The target was an OmpA-like domain-containing protein from Gammaproteobacteria, possibly a single domain of it: MKRLVILASFMTFANVAKAQTFHVEPITSNTAADGGIIEMPRSNTVTVLFDNRSIIFRPSISDSSVLDDAKNATLITVRGRTSTPIPSAKDEQLALSRAVSARKYLIEHGVSPLKIHVNYASGSDFITDNSTPEGKRQNQRVEIELVYVTPTSNPYGTP

The starting design was a 65-residue minibinder: MTLEEELERLVEEFLSARQKLKEAEAESGDPEAAERAERYKRKAYRLIMRIARLIRAIKEEEEQQ

This is the structural model for those sequences.
């Protein structure tokens, strides 16, 4: 389908997805997780702020310490965001560029590109009051979520 | 479909399952929501394990070249 071709082309460049509404097929499996205990994968999220209209990814020393473990994560999501007032295609490029800058940092620090999933949106998904200067500063961000398989799952990974 | 396209599909399914789990957990006191939450936990767990295996498979294929 034409839409699938467009998505595949975009994904080959950076595993990039626009922020999206979730629709999930009904779950029909009754298969329990190995070990008889169902535990959600553990995650840790690092948020890095950007200067106005900047794409320079500059994590703090403490953020860098957390990100040193990123190569050991199972999956990493990188969410790029803006403080612009409403969603727009132009500002989505800014959000995307912020996420790509963070992805470049992760790859340069030993993270496999296969683990990194980029997500971006503009003028939305605010974590603070976007009507104030400080709120806008906090919304100009990338969120990096490191997802780990728990220690109680299959410790001898299947090849 | 390429292995990379399959990986992206699995990641999107995983993230969606986590969101549905969060929504089901927010419906406290509803037995049907609790049942849905269990199904989404199992789905999310299966998906992250498949993602890990697929990443390994892709890396092994690249090393053979």
């Amino acid at each position: 389908m034409k839409r699938l071709v467009i998505l595949a082309s975009f994904m080959t460049f950076a595993n990039v997805a626009k922020a999206q509404t979730f629709h999930v097929e009904p779950i029909t499996s009754n298969t329990a997780a190995d070990g008889g205990i169902i535990e959600m994968p553990r995650s840790n999220t690092v948020t890095v702020l950007f200067d106005n209209r900047s794409i320079i990814f500059r994590p703090s020393i403490s953020d860098s310490s957390v990100l040193d473990d990123a190569k050991n994560a199972t999956l990493i999501t990188v969410r790029g965001r803006t403080s612009t007032p409403i969603p727009s295609a132009k500002d989505e490029q800014l959000a995307l560029s912020r996420a790509v800058s963070a992805r470049k940092y992760l790859i340069e620090h030993g993270v496999s590109p296969l683990k990194i999933h980029v997500n971006y949106a503009s003028g939305s998904d605010f974590i603070t009051d976007n009507s104030t200067p400080e709120g806008k500063r906090q919304n100009q961000r990338v969120e990096i979520e490191l997802v780990y398989v728990t220690p109680t799952s299959n410790p001898y990974g299947t090849p | 479909m390429t292995l990379e396209e399959e990986l992206e599909r699995l990641v999107e399914e995983f993230l969606s399952a986590r969101q549905k789990l969060k929504e089901a957990e927010a419906e406290s006191g509803d037995p049907e929501a609790a049942e849905r939450a269990e199904r989404y936990k199992r789905k999310a767990y299966r998906l992250i394990m498949r993602i890990a295996r697929l990443i390994r498979a892709i890396k092994e294929e690249e090393e053979q070249q």

The binder laid two helices across the target's strands and adjoining loops. In the middle, binder V11, F14, L15 and I48 covered a largely nonpolar patch around target P41, L75, T77, V147 and V149. At one end, binder L7, I55, I58 and K59 gathered around target L114. At the other, the binder met target I38 and M40, and its R18 formed a salt bridge with target E145.

All structures and outcomes here were predicted, not measured. Each design was built from, and compared with, the best so far, called the reference.

## Design 1: A52R

According to the model, A52R likely enhanced binding. On the second helix, alanine had only grazed target T74, whereas arginine packed against both T74 and V149. Its long aliphatic stem probably spanned a gap that a methyl group could not. This design became the reference.

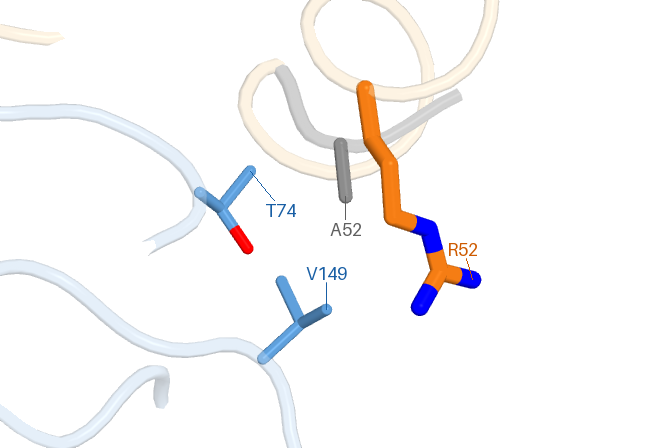
A52R beside target T74 and V149, with the old side chain gray, the new one orange and target residues blue. Each close-up shows one of several predicted models, with close polar atoms joined by dashes; the description keeps to bonds found in a majority of the models.

## Design 2: R18Q

With R18Q in the first helix, the binder was predicted to bind worse. The salt bridge to target E145 became a hydrogen bond, the binder shifted, and its K41 left target M40. The smaller glutamine may have filled this space less well.

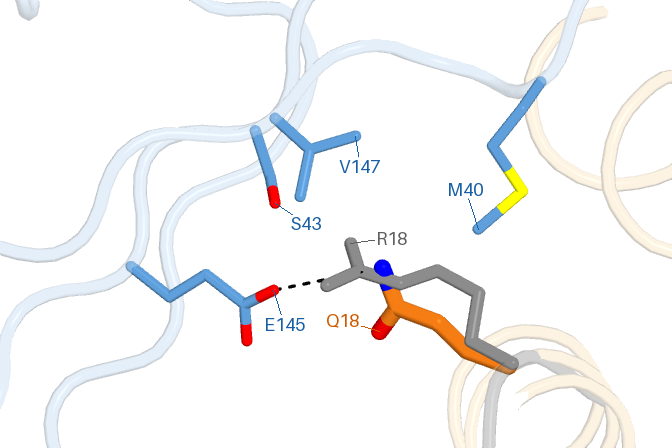
R18Q near target M40, S43, E145 and V147, with the old binder superposed on the new pose.

## Design 3: V11I+Q19R

V11I+Q19R was neutral for predicted binding. Isoleucine sat against target L75 and H117 just as valine had, so the extra carbon apparently added little. Binder position 19 stayed peripheral, brushing target Q20 instead of F22.

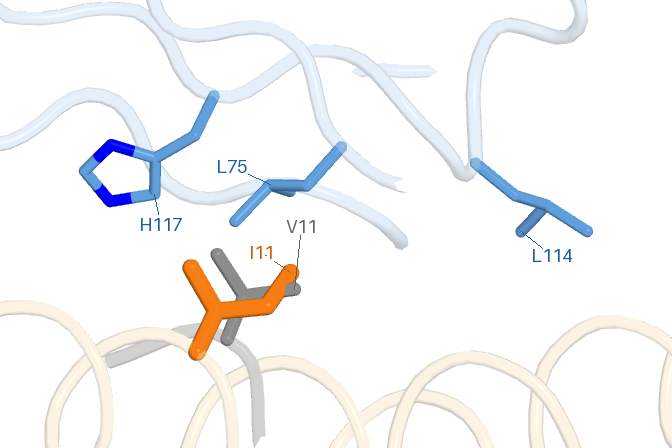
V11I among target L75, L114 and H117.

## Design 4: I55L

Carrying I55L, the binder was severely impaired in modelled binding. Isoleucine, late in the second helix, had rested on target L114 and K115; leucine kept only L114. The pose moved, with binder R42 losing target I38 and binder E8 gaining target N15. Since the two side chains are isomers, the position of the branch probably mattered.

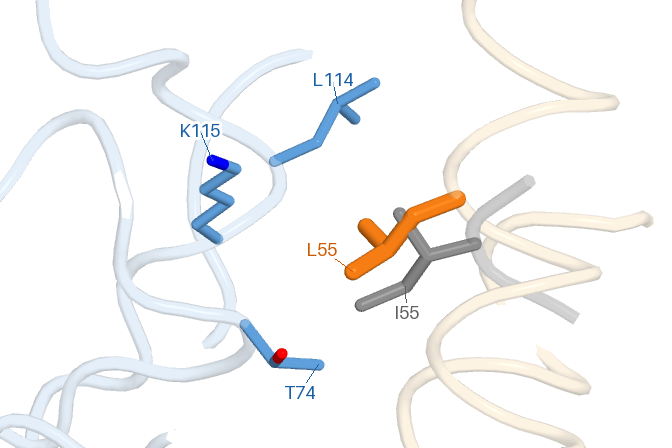
I55L beside target T74, L114 and K115.

## Design 5: E4W+Q19L

The model suggested that E4W+Q19L diminished binding. Near the binder's N-terminus, tryptophan replaced a glancing contact with target K2 by packing on L114, while binder position 19 still only skimmed target F22. These contacts did not explain the decline, and neither substitution was tested alone.

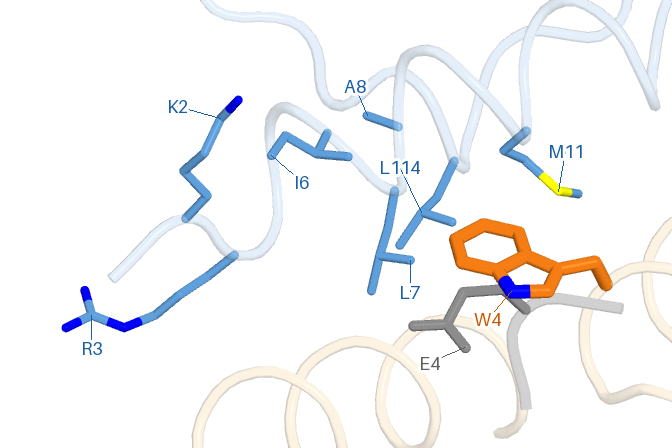
E4W with target L114 and N-terminal residues including K2, I6 and M11.

## Design 6: E12K+Y45F

With E12K+Y45F in place, the binder was expected to bind about as well as the reference. Lysine gave up a faint contact with target H117, and phenylalanine lost the tyrosine's packing on target I38, scarcely reaching E39. Neither original contact seemed essential.

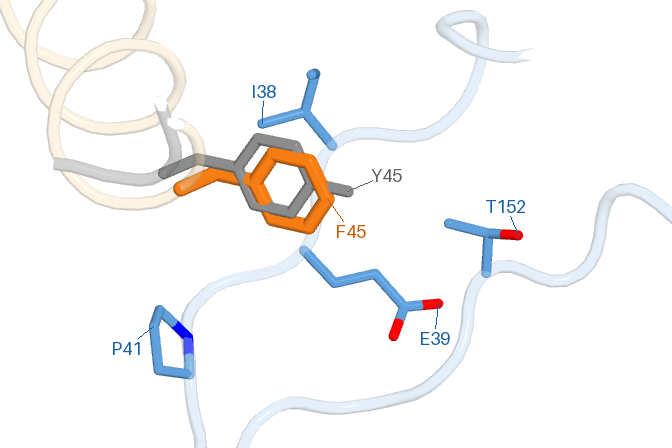
Y45F near target I38, E39, P41 and T152.

## Design 7: R18F

R18F was computed to be neutral for binding. The salt bridge from this position disappeared, but the ring settled on target P41 and S43. In the shifted pose, binder K22 took over target E145 and binder L15 reached target H117, though contacts with target I38 and V149 were lost. The new packing and replacement bridge may have compensated.

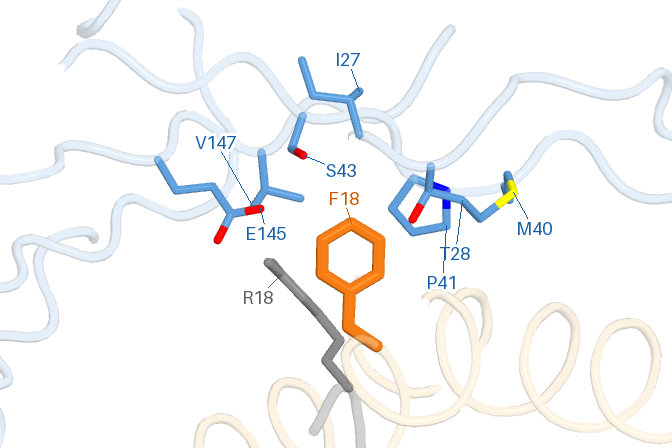
R18F among target residues including M40, P41, S43 and E145.

## Design 8: R18N+K41M

Carrying R18N+K41M, the binder fell far below the reference in predicted binding. Asparagine hardly reached target E145, while methionine lay against target M40 as lysine had. Binder I48 also lost target P41, and binder R52 lost target V149. Shortening residue 18 was a plausible cause, given R18Q, but a cost from K41M could not be excluded.

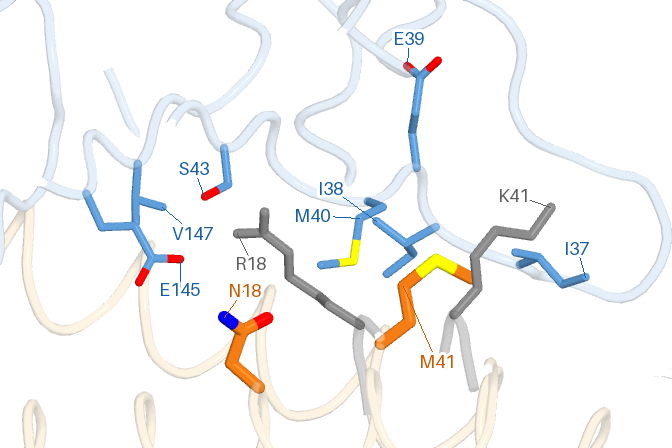
R18N+K41M with target residues including I38, M40, S43 and E145.

## Design 9: S16I

By the model's account, S16I likely had no effect on binding. Serine, on the first helix, had made no lasting contact, and isoleucine found target F22. Binder R52 meanwhile slipped off target V149, and the exchange brought no net benefit.

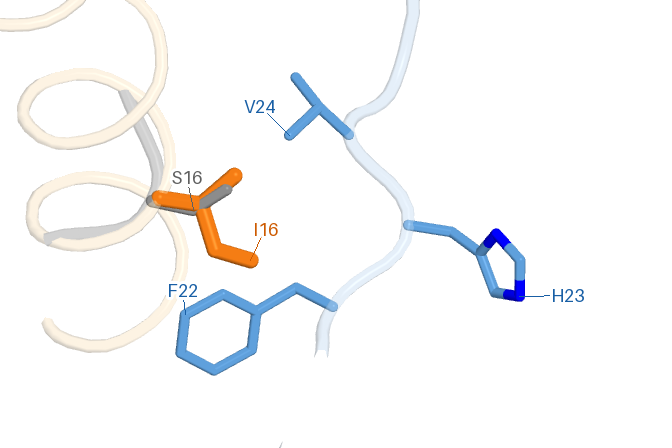
S16I near target F22, H23 and V24, with the old binder superposed on the new pose.

## Design 10: E8R+A44F

With E8R+A44F, predicted binding was much worse. Arginine lost the glutamate's contact with target F10 and found no stable partner. Phenylalanine pressed onto target M40 and P41, which alanine had only grazed, while binder F14 and R52 came away from target V147 and V149, respectively. The ring may have wedged the surfaces apart, although the charge reversal could also have been responsible.

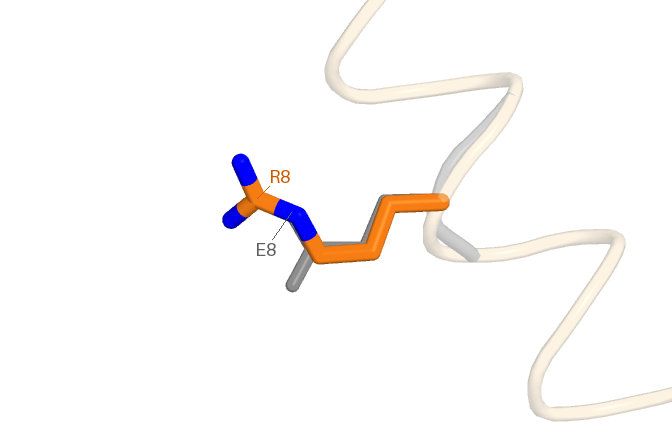
E8R with the old binder superposed on the new pose and no target residue close enough to draw.

## Design 11: E12Y

E12Y was neutral in the binding prediction. The glutamate had lightly touched target H117, and tyrosine instead leaned on target F22. As with S16I, reaching that ring seemed to offer little.

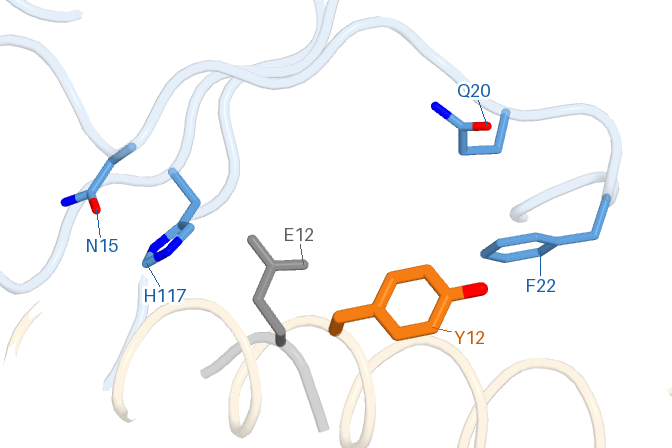
E12Y among target N15, Q20, F22 and H117.

## Design 12: E4Y

Carrying E4Y, the binder was essentially unchanged in modelled binding. Tyrosine traded a marginal contact with target K2 for packing on target A14 and L114, while binder R42 left target I38. Again, an aromatic residue here added contact without an evident advantage.

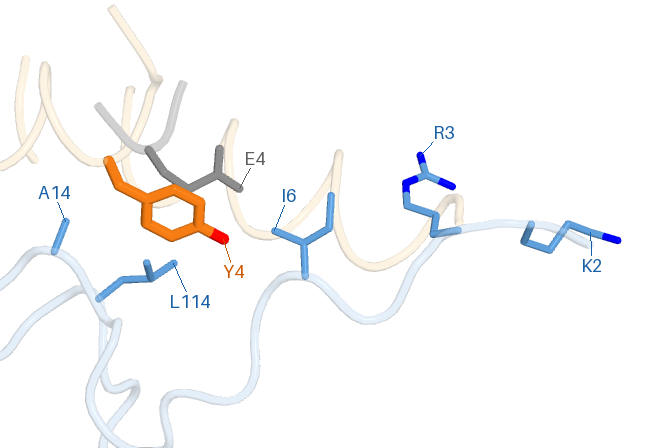
E4Y near target K2, R3, I6, A14 and L114.

## Design 13: M49S

The prediction was that M49S weakened binding. Methionine, on the second helix, had covered target V149, whereas serine merely brushed target N154. Binder R52 lost V149 as well. A small polar side chain was probably poor cover for this hydrophobic spot.

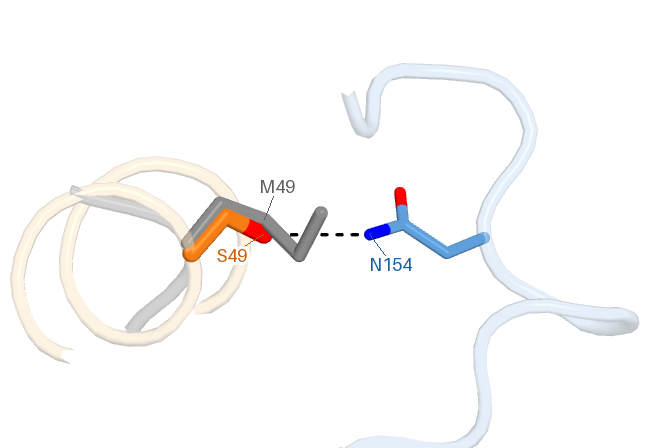
M49S near target N154, with the old binder superposed on the new pose.

## Design 14: R18W

With R18W in place, computed binding stayed about the same. Tryptophan packed against target P41 and R42 and hydrogen-bonded to E145 in place of the salt bridge, while contacts elsewhere were both gained and lost. Both aromatics were thus tolerated where glutamine was not, suggesting that bulk mattered more than charge at binder position 18.

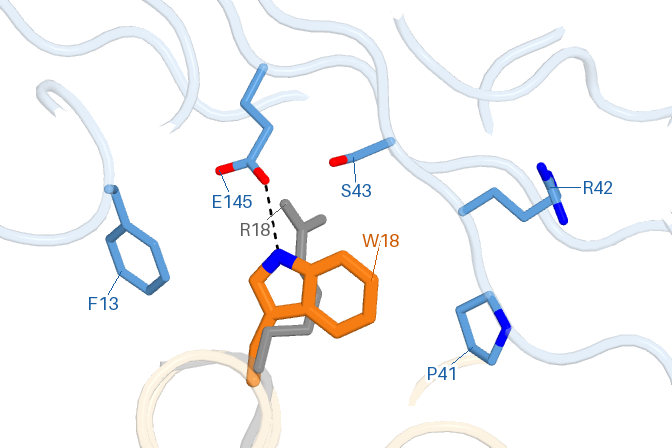
R18W among target F13, P41, R42, S43 and E145, with the old binder superposed on the new pose.

## Design 15: L15R

L15R was unfavorable for predicted binding. Leucine, midway along the first helix, had rested on target T77. Arginine made no persistent contact, and binder R42 lost target I38. That strand surface probably suited a compact nonpolar side chain better than a flexible, charged one.

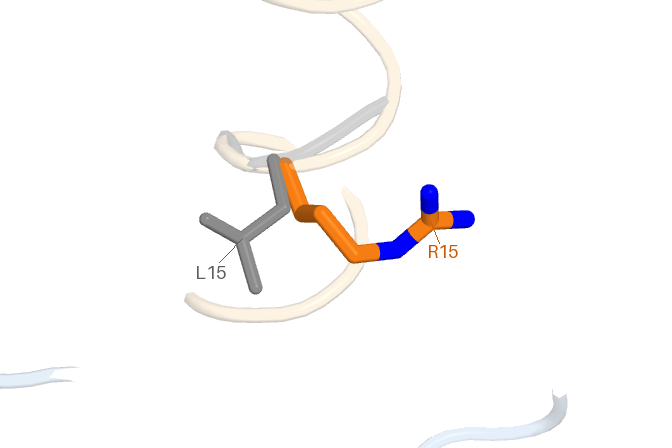
L15R with the old binder superposed on the new pose and no target residue near enough to show.

## Design 16: Q65A

Carrying Q65A, the binder roughly matched the reference in expected binding. Neither side chain engaged the target from the C-terminus. Binder R52 lost target V149 even here, which suggested that this contact was easily broken and not decisive alone.

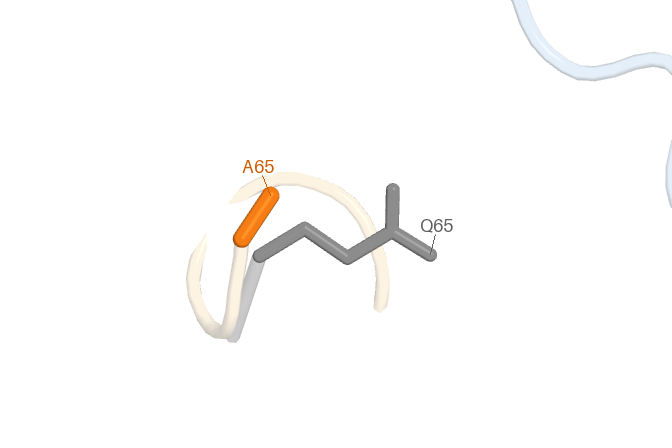
Q65A with the old binder superposed on the new pose and no target residue within drawing range.

## Design 17: L21A+K22R

According to the model, L21A+K22R likely enhanced binding. Late in the first helix, lysine had hydrogen-bonded to the backbone of target H23; arginine instead lay across target I27 and M40 and formed a salt bridge with E145. Alanine packed on target M40, where leucine had only skimmed I27 and M40. The smaller residue may have let the helix settle while arginine supplied packing and charge, but their contributions were not separated. This design, which retained A52R, became the reference.

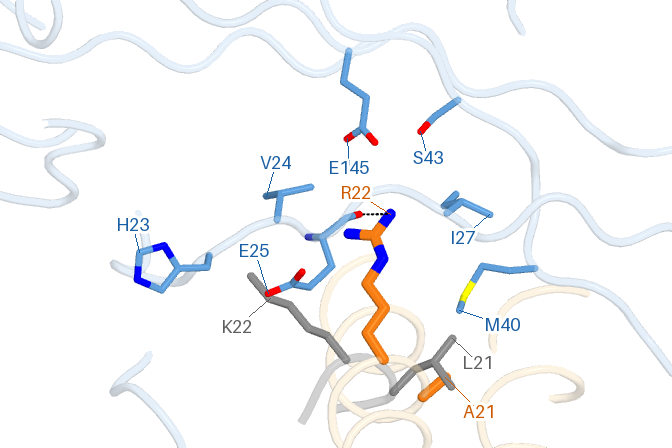
L21A+K22R with target residues including H23, I27, M40 and E145.

## Design 18: E23A

With E23A added, the binder was predicted to bind much as before. Neither glutamate nor alanine held a target contact from this first-helix position, and the substitution was not kept.

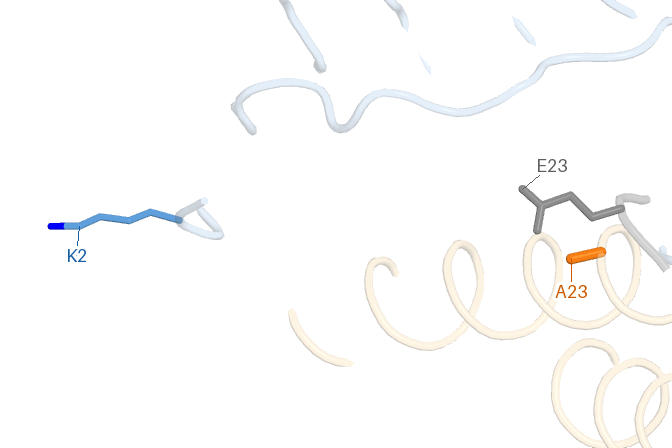
E23A with target K2.

## What the target favored

The best design carried L21A+K22R+A52R: MTLEEELERLVEEFLSARQKAREAEAESGDPEAAERAERYKRKAYRLIMRIRRLIRAIKEEEEQQ

It was predicted to bind better than the starting design, and its interface was modelled with confidence.

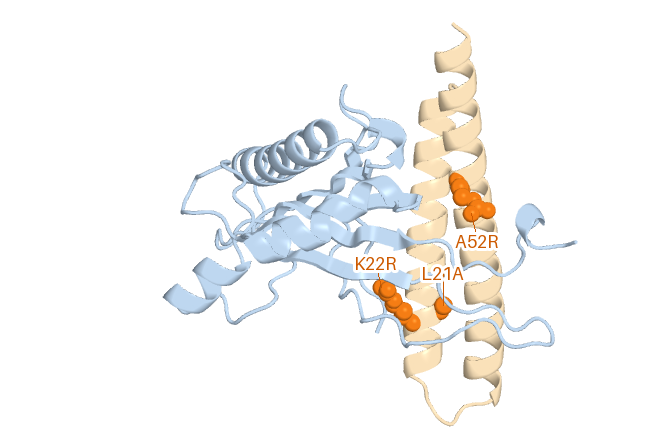
The final complex, with the target pale blue, the binder pale orange and the side chains that differ from the start as orange spheres.

The predictions favored a hydrophobic center, with binder V11, F14 and I48 over target L75, binder L15 on target T77, and binder M49 on target V149. Binder F14 and I48 were never varied, so their importance was inferred from contacts alone. Beside target L114 and K115, binder position 55 strongly preferred isoleucine to leucine.

At the edges, the predictions favored long side chains that packed along the surface: binder R52 against target T74 and V149, and binder R22, together with a small A21, against the target patch of I27, M40 and E145. Binder position 18 called for a large residue, with arginine, phenylalanine and tryptophan performing similarly.

They argued against shortening binder residues 18 or 49 and against placing arginine at 15. E8R+A44F and E4W+Q19L were also unfavorable as pairs. Extra hydrophobic contacts from binder positions 4, 12 and 16 brought no predicted gain.